User: The target is a RidA family protein from unclassified Chloroflexota: MITRQESRHVITGHESKLDGKPAYSSAVVAGGTIYLAGATSGRDAAGNVVGRGDIEAQTIAVFESLKSTLAATHATFADLTKITVLATKLEYRAKIGEVRSRYIPQPPPASTFMVVSSLADPEFLVEIEGIAVVSAKA

The starting minibinder is: QSIKELKDLVLKIAKDVGFPPKILKRIEKKIRESDDYEKLEKYKEKLRRAFLYNDTDESKIKDV

The predicted pose of the binder on its target:
Amino acid sequence: MITRQESRHVITGHESKLDGKPAYSSAVVAGGTIYLAGATSGRDAAGNVVGRGDIEAQTIAVFESLKSTLAATHATFADLTKITVLATKLEYRAKIGEVRSRYIPQPPPASTFMVVSSLADPEFLVEIEGIAVVSAKA
Amino acid sequence: QSIKELKDLVLKIAKDVGFPPKILKRIEKKIRESDDYEKLEKYKEKLRRAFLYNDTDESKIKDV
């Protein structure tokens, strides 16, 4: 008999809403694996995109959001095994990579970078999702 | 990071795991009474895994 482990769904307050409820979880934890929803720079209290027009500021905000979500799951960037980087222009890749190196320790996760025509708000310049894995044994 | 700060972190993890109340109280007491930073770090890692695997088996996390 195979016993399924219950998943944990993490709501941080950064999620978009549908009918007053979160439209997705910021993270789902299942069997030692953490699935991170894509993070953007988000909006300030006035509704303005954080770091508008500024790829460095937006990338920092993305990593600070991922850091907060990882902490809520009692994990760190060292536990990342995969990231996917969605940017709206190829020219952003170098700065995104530089900021990434400030947060993600060696050895780095597997990585995909791609250019998309738009994110959920056209003022978002970058979105990063990830997967973290923690082994059952120390 | 001080031993006090480490205890606060480990207590937070323990509360999040989902242990039955009697087991949680026992775990919290062990954390509060610990005076060994390295053992507490190892205990932190065990509790973190208990959280991530949703595993409330106290026998896997006994020593601090």
């Amino acid at each position: 008999m195979i016993t399924r482990q219950e998943s944990r769904h993490v709501i941080t307050g950064h999620e978009s809403k549908l009918d007053g409820k979160p439209a997705y979880s910021s993270a789902v934890v299942a069997g030692g694996t953490i699935y991170l929803a894509g993070a953007t720079s988000g909006r300030d209290a006035a509704g303005n995109v954080v770091g508008r027009g500024d790829i460095e500021a937006q990338t920092i905000a993305v990593f600070e959001s991922l850091k907060s979500t990882l902490a809520a799951t009692h994990a760190t960037f060292a536990d990342l095994t995969k990231i996917t980087v969605l940017a709206t222009k190829l020219e952003y890749r170098a700065k995104i990579g530089e900021v990434r190196s400030r947060y993600i320790p060696q050895p780095p996760p597997a990585s995909t970078f791609m250019v998309v025509s738009s994110l959920a708000d056209p003022e978002f310049l970058v979105e990063i999702e990830g997967i973290a894995v923690v082994s059952a044994k120390a | 990071q001080s031993i006090k700060e480490l205890k606060d972190l480990v207590l937070k993890i323990a509360k999040d795991v989902g242990f039955p109340p009697k087991i949680l109280k026992r775990i919290e007491k062990k954390i509060r009474e610990s005076d060994d930073y390295e053992k507490l770090e190892k205990y932190k890692e065990k509790l973190r895994r208990a959280f991530l695997y949703n595993d409330t088996d106290e026998s896997k996390i006994k020593d601090v």

Where do they meet?

Model: The site spans the target's Glu6 to Val10, Val29 to Gly32, a helical patch around His74 and Asp79, and the tail from Val134 to Ala138. The binder approaches with its first and third helices and the loop after the third. All structures and effects here are computed by comparing predicted interfaces, and none is measured. Each design mutates the incumbent, the best binder so far.

User: Is Val17Asp, Arg48Asn and Phe51Thr predicted to improve on the start?

Model: No, it is a large step backward, with no reliable pose. In the third helix, binder Arg48 forms a salt bridge with target Asp79, and Phe51 rests against target Arg8, Thr73 and His74. The shorter replacements probably cannot do either job.

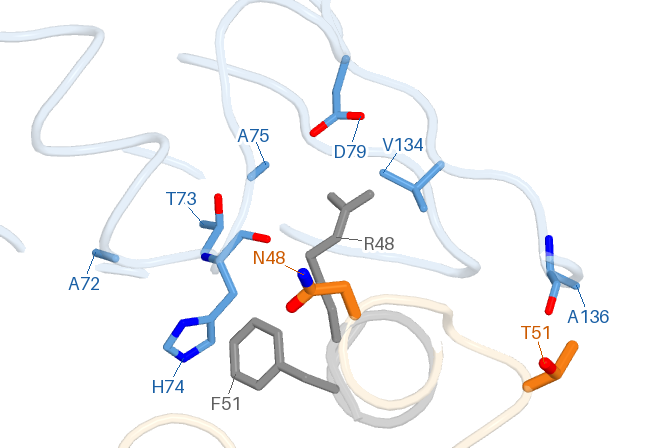
Arg48Asn and Phe51Thr overlaid on the earlier pose near target His74 and Asp79, with old side chains gray, new ones orange and target residues blue. These views use one predicted model apiece and draw its polar contacts as dashes; only those that persist from model to model count as bonds in the text.

User: Would Asp16Gln, Val17Asp and Arg48Leu be preferred over the incumbent?

Model: No, the incumbent is predicted to bind far better, and the variant has no dependable placement. Leucine cannot form the salt bridge, and changing Asp16, in the first helix, may disturb its hydrogen bond to target His74.

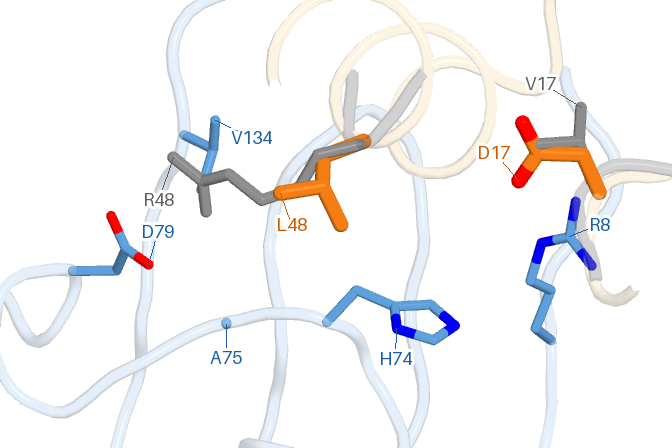
Arg48Leu and Val17Asp overlaid on the earlier pose near target Arg8, His74 and Asp79.

User: Say whether Asp16Pro, Tyr53Glu and Asn54Thr hurt or help.

Model: They hurt predicted binding badly, leaving the pose uncertain. Proline can disrupt a helix, and glutamate lacks the ring that binder Tyr53 lays across target Gly31, Gly32 and the tail.

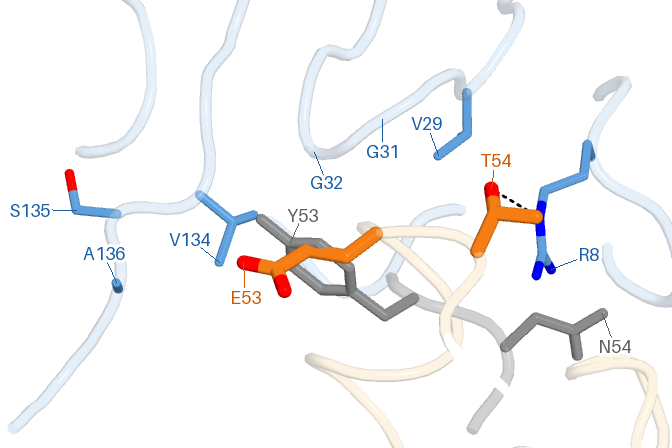
Tyr53Glu and Asn54Thr near target Arg8, Gly32 and Val134.

User: Which direction does affinity move with Tyr43Trp, Phe51Tyr and Asn54Met?

Model: Upward, by prediction, so this becomes the incumbent. Binder Tyr51 keeps phenylalanine's contacts, and Trp43 makes no lasting ones. In the loop, Met54 trades a hydrogen bond to target Arg8 for packing along Glu6, Ser7 and Arg8. That broader contact may help, though no mutation is isolated.

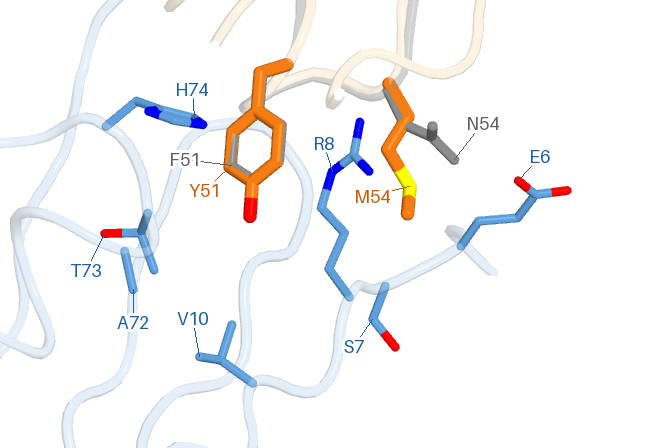
Phe51Tyr and Asn54Met near target Glu6, Ser7, Arg8 and His74.

User: Do Val17Tyr, Arg48His, Arg49Tyr and Tyr53Leu give the target a stronger partner?

Model: No, a much weaker one in the predictions, without a trustworthy pose. Histidine is short and mostly neutral, probably a poor match for target Asp79, and leucine cannot reproduce binder Tyr53's hydrogen bonds to the tail's backbone.

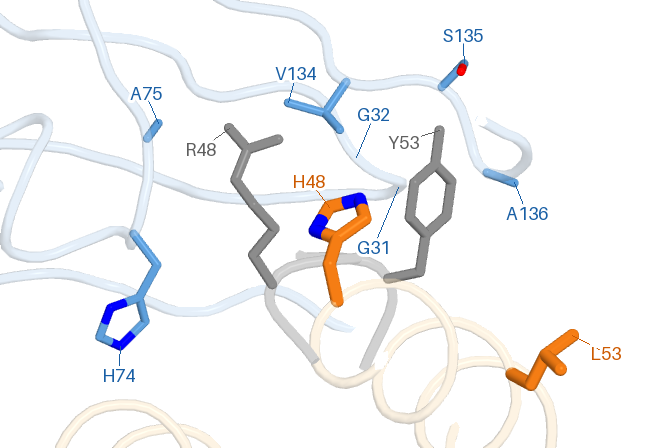
Arg48His and Tyr53Leu overlaid on the earlier pose near target His74, Gly32 and Val134.

User: Would Ile13Lys, Arg49Asn, Ala50Thr and Leu52Met make a stronger or weaker candidate?

Model: Much weaker, the predictions suggest, and no convincing pose emerges. Binder Ile13 leans on target His74, while Arg49 reaches along the tail. Charging the first and shortening the second could loosen both contacts.

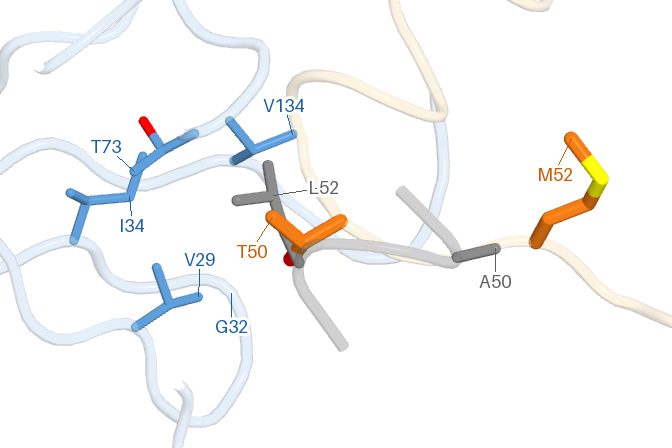
Leu52Met and Ala50Thr overlaid on the earlier pose near target Val29, Ile34 and Val134.

User: Is Ile13Tyr, Val17Lys and Tyr51Lys predicted to be an improvement?

Model: No, it is a major setback with an unresolved pose. The binder loses its ring at 51, and both lysines bring positive charge near target Arg8, which may repel them.

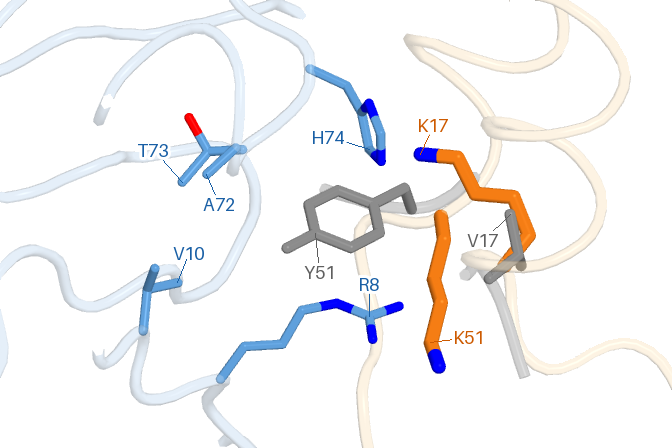
Tyr51Lys and Val17Lys overlaid on the earlier pose near target Arg8 and His74.

User: Would Lys12Ser, Leu52Ala and Ile61Phe be preferred?

Model: Yes, this design is predicted to bind better and becomes the incumbent. Binder Ala52 gives up leucine's contacts with target Val29 and Ile34, but keeps the backbone hydrogen bond to Gly32 and packs against Gly32 and Val134. Binder Tyr51 now reaches Val29, so the smaller neighbor may let it settle closer. Ser12 only grazes the target and Phe61 stays clear, though either could contribute.

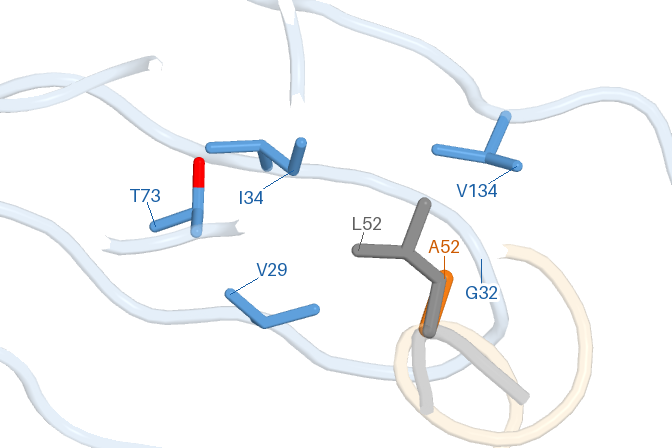
Leu52Ala near target Val29, Gly32, Ile34 and Val134.

User: Do Arg49Glu, Tyr51Lys and Met54Leu hurt or help?

Model: They hurt greatly in the predictions, and the binder cannot be placed reliably. Position 51 again loses its ring, and the charge reverses at 49, where arginine lies along target Ser135 to Lys137. Either could be responsible.

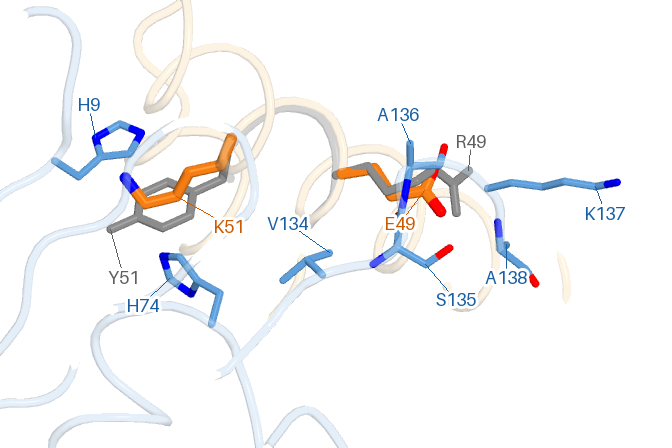
Tyr51Lys and Arg49Glu overlaid on the earlier pose near target His74 and Lys137.

User: Where does affinity go with Ser12Ala, Asp16Asn and Ala52Phe?

Model: Sharply downward, as modelled, with no credible pose. Phenylalanine may crowd the space beside target Gly32 and Val134, while asparagine removes the binder's negative charge next to target His74.

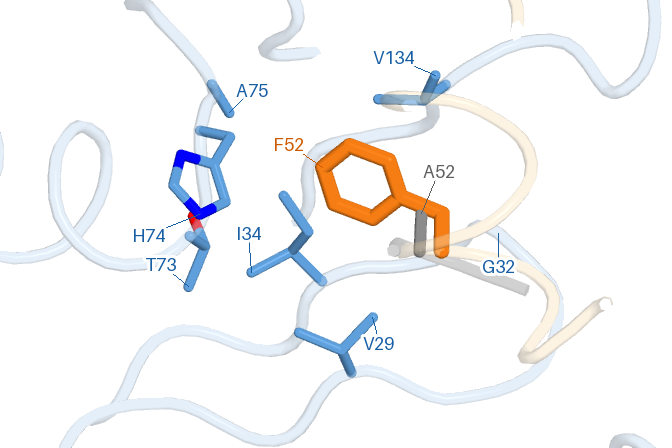
Ala52Phe near target Val29, Gly32 and Val134.

User: Do Tyr51Phe, Tyr53Phe and Met54Glu make a stronger partner?

Model: No, a weaker one is predicted. Binder Phe51 no longer touches target Val29, and Phe53, lacking the hydroxyl, loses the hydrogen bonds to the backbone of target Val134 and Ala136. Binder Glu54 gains hydrogen bonds but sits near the like charge of target Glu6, which may offset them.

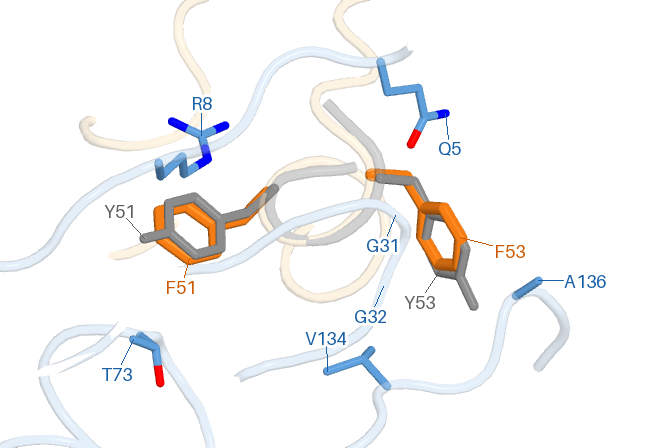
Tyr53Phe and Tyr51Phe near target Arg8, Val134 and Ala136.

User: Is Tyr51Phe, Tyr53Gln, Met54Gly and Val64Ile a stronger or weaker candidate?

Model: Weaker, by prediction. Binder Gln53 still hydrogen-bonds to target Val134 but no longer covers Gly31 and Gly32. Binder Gly54 exchanges methionine's packing for a backbone bond to target Gln5, Phe51 again misses Val29, and Ile64 stays off the interface. Hydrogen bonds seem not to replace the lost packing.

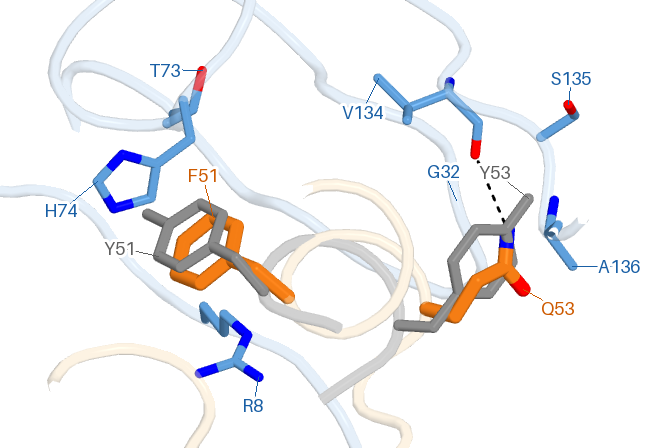
Tyr51Phe and Tyr53Gln near target Arg8, Gly32 and Val134.

User: Is Ile13Val, Arg48Lys, Tyr51Phe and Ala52Asp predicted to be an improvement?

Model: No, it falls far behind and has no settled pose. Lysine keeps the charge at 48 but may not bridge target Asp79 and the His74 backbone as arginine does. Binder Asp52 also puts a charge beside nonpolar target Val134.

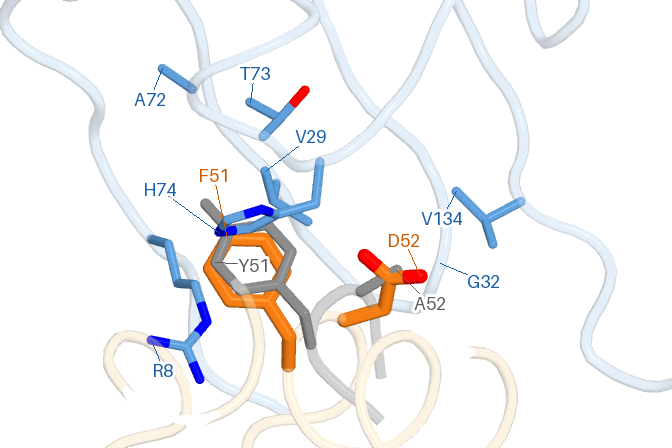
Tyr51Phe and Ala52Asp near target Val29, Gly32 and Val134.

User: Would Ile13Glu, Arg49Met, Ala52His and Met54His be preferred?

Model: No, the incumbent is expected to bind far better. Binder Met49 loses arginine's hydrogen bond to target Ala136. Yet Glu13 still touches target His74, His52 reaches target Val29, Ile34 and Thr73, and His54 hydrogen-bonds to target Glu6 and Arg8. The contacts do not explain so large a drop.

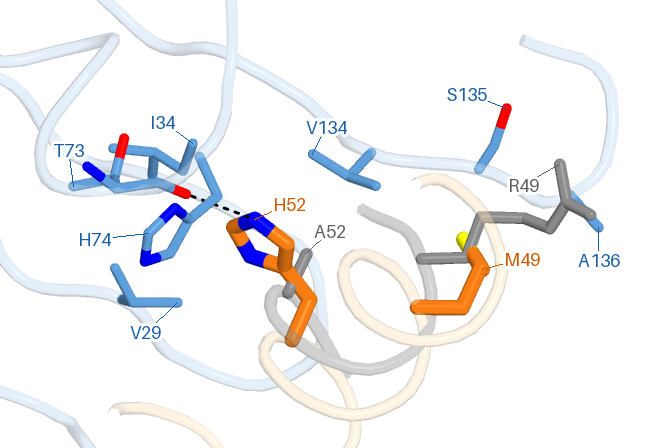
Ala52His and Arg49Met near target Val29, Thr73 and Ala136.

User: Say whether Ile13Arg, Arg49His and Tyr53Leu hurt or help.

Model: They hurt predicted binding severely. Binder Arg13 still meets target His74, and His49 still follows the tail. Leu53, however, touches only target Gly32 and Ala136 and loses tyrosine's hydrogen bonds, a plausible part of the cost.

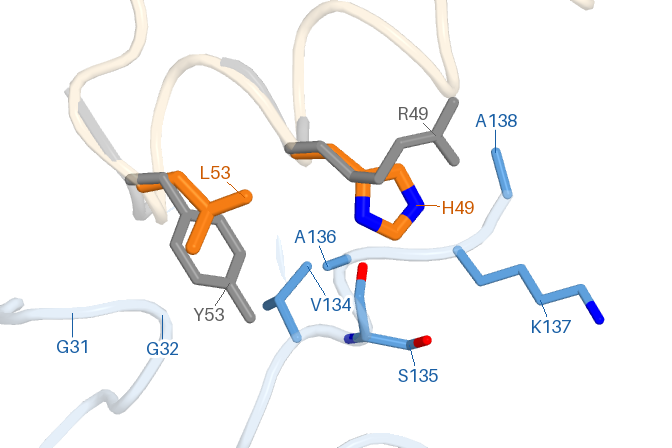
Arg49His and Tyr53Leu near target Gly32, Val134 and Ala136.

User: Which way does affinity move with Leu9Glu, Pro20Glu, Glu33Ala and Asp36Ser?

Model: Upward in the predictions, making this the incumbent. These binder positions, in the first two helices and the loops, make no sustained target contact before or after, so contacts do not explain the gain. An effect on the binder's own fold is possible.

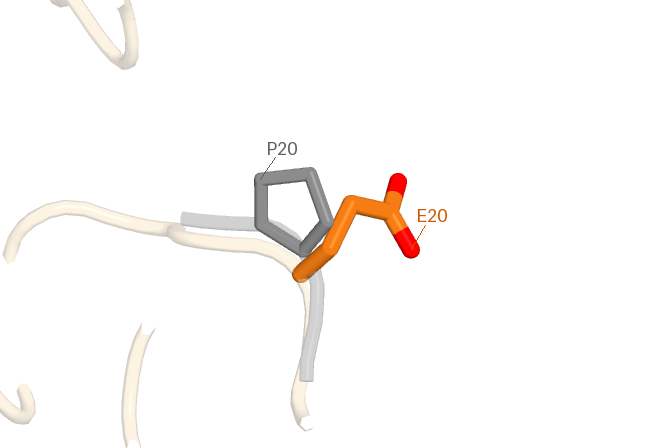
Pro20Glu, with no target residue close enough to be drawn.

User: Do Arg48Glu, Tyr51Arg, Ala52Gly and Tyr53Leu give a stronger partner?

Model: No, a far weaker one is predicted, with its placement in doubt. Binder Glu48 would face the like charge of target Asp79, and Arg51 that of target Arg8. Both rings disappear, and glycine may loosen the helix.

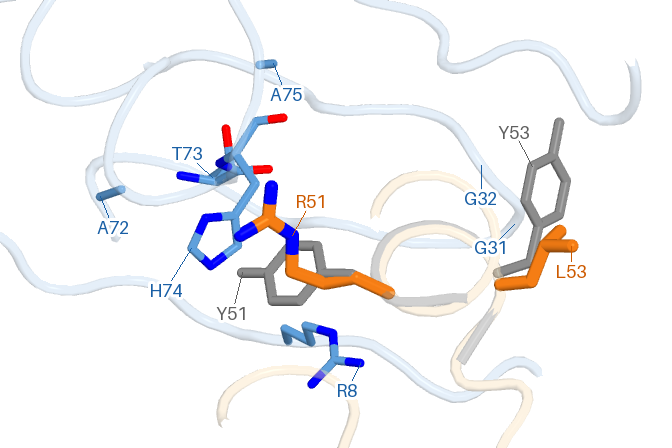
Tyr53Leu and Tyr51Arg overlaid on the earlier pose near target Arg8, Gly32 and His74.

User: Is Asp16Glu, Val17Ile and Arg49Thr a stronger or weaker candidate?

Model: Weaker, according to the predictions. Binder Glu16 and Ile17 keep their hydrogen bonds, but Glu16 stops packing on target His74, and Thr49 bonds to target Ser135 instead of Ala136. Binder Tyr51 also loses target Val29, and Tyr53 its bond to Ala136, suggesting a looser fit.

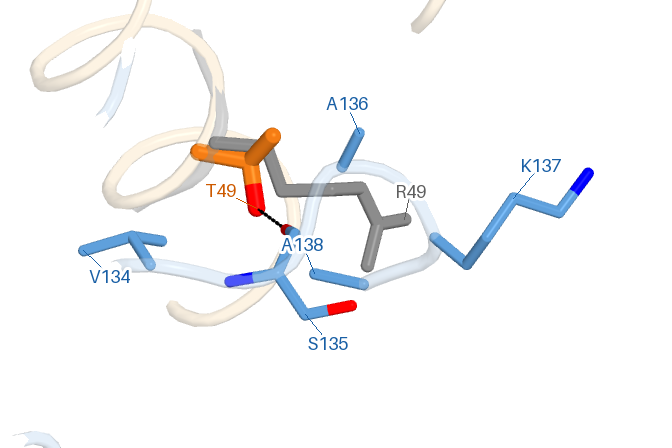
Arg49Thr near target Ser135, Ala136 and Ala138.

User: Is Ile13Lys, Arg49Asn and Met54Arg predicted to be an improvement?

Model: No, it is a large step backward, without a believable pose. The first two mutations recur from an earlier losing design, and binder Arg54 adds positive charge where methionine lies against target Arg8, possibly causing repulsion.

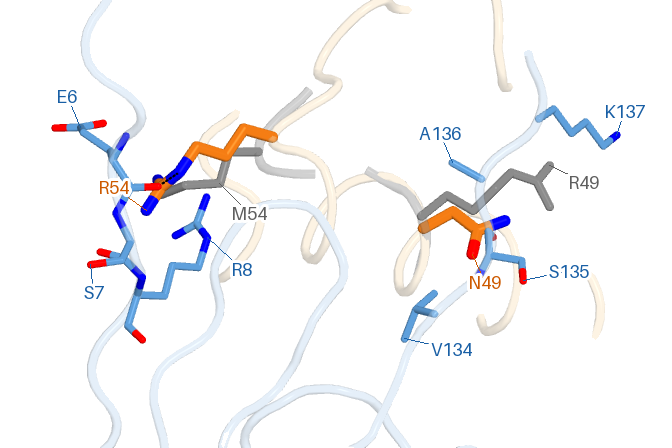
Met54Arg and Arg49Asn overlaid on the earlier pose near target Arg8 and Ala136.

User: Which design is best overall?

Model: The incumbent, which has a confidently modelled interface and is predicted to bind far better than the start. It carries Leu9Glu, Lys12Ser, Pro20Glu, Glu33Ala, Asp36Ser, Tyr43Trp, Phe51Tyr, Leu52Ala, Asn54Met and Ile61Phe: QSIKELKDEVLSIAKDVGFEPKILKRIEKKIRASDSYEKLEKWKEKLRRAYAYMDTDESKFKDV

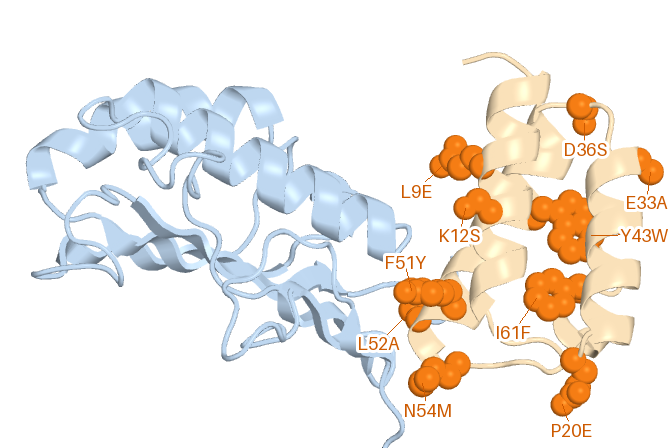
The final complex, with the target pale blue, the binder pale orange and side chains that differ from the start as orange spheres.

User: What does this target want from a binder?

Model: The predictions favor an interface centered on binder positions 48 to 54. Arg48 pairs with target Asp79 and the His74 backbone, while the long Arg49 follows the tail. Position 51 suits an aromatic ring, with tyrosine reaching target Arg8, Val29, Thr73 and His74. Alanine fits at 52, beside target Gly32. Tyr53 offers both a ring over the target's glycines and a hydroxyl for the tail's backbone, and uncharged, flexible Met54 lies along target Glu6 to Arg8. In the first helix, Ile13 and Asp16 hold target His74, and the backbone at 16 and 17 bonds to target Arg8.

The predictions disfavor replacing either arginine, removing either ring or the Tyr53 hydroxyl, placing positive charge near target Arg8, and putting a charge at 13 or a charge or ring at 52. Because mutations always come in groups, each preference for a single position remains an inference.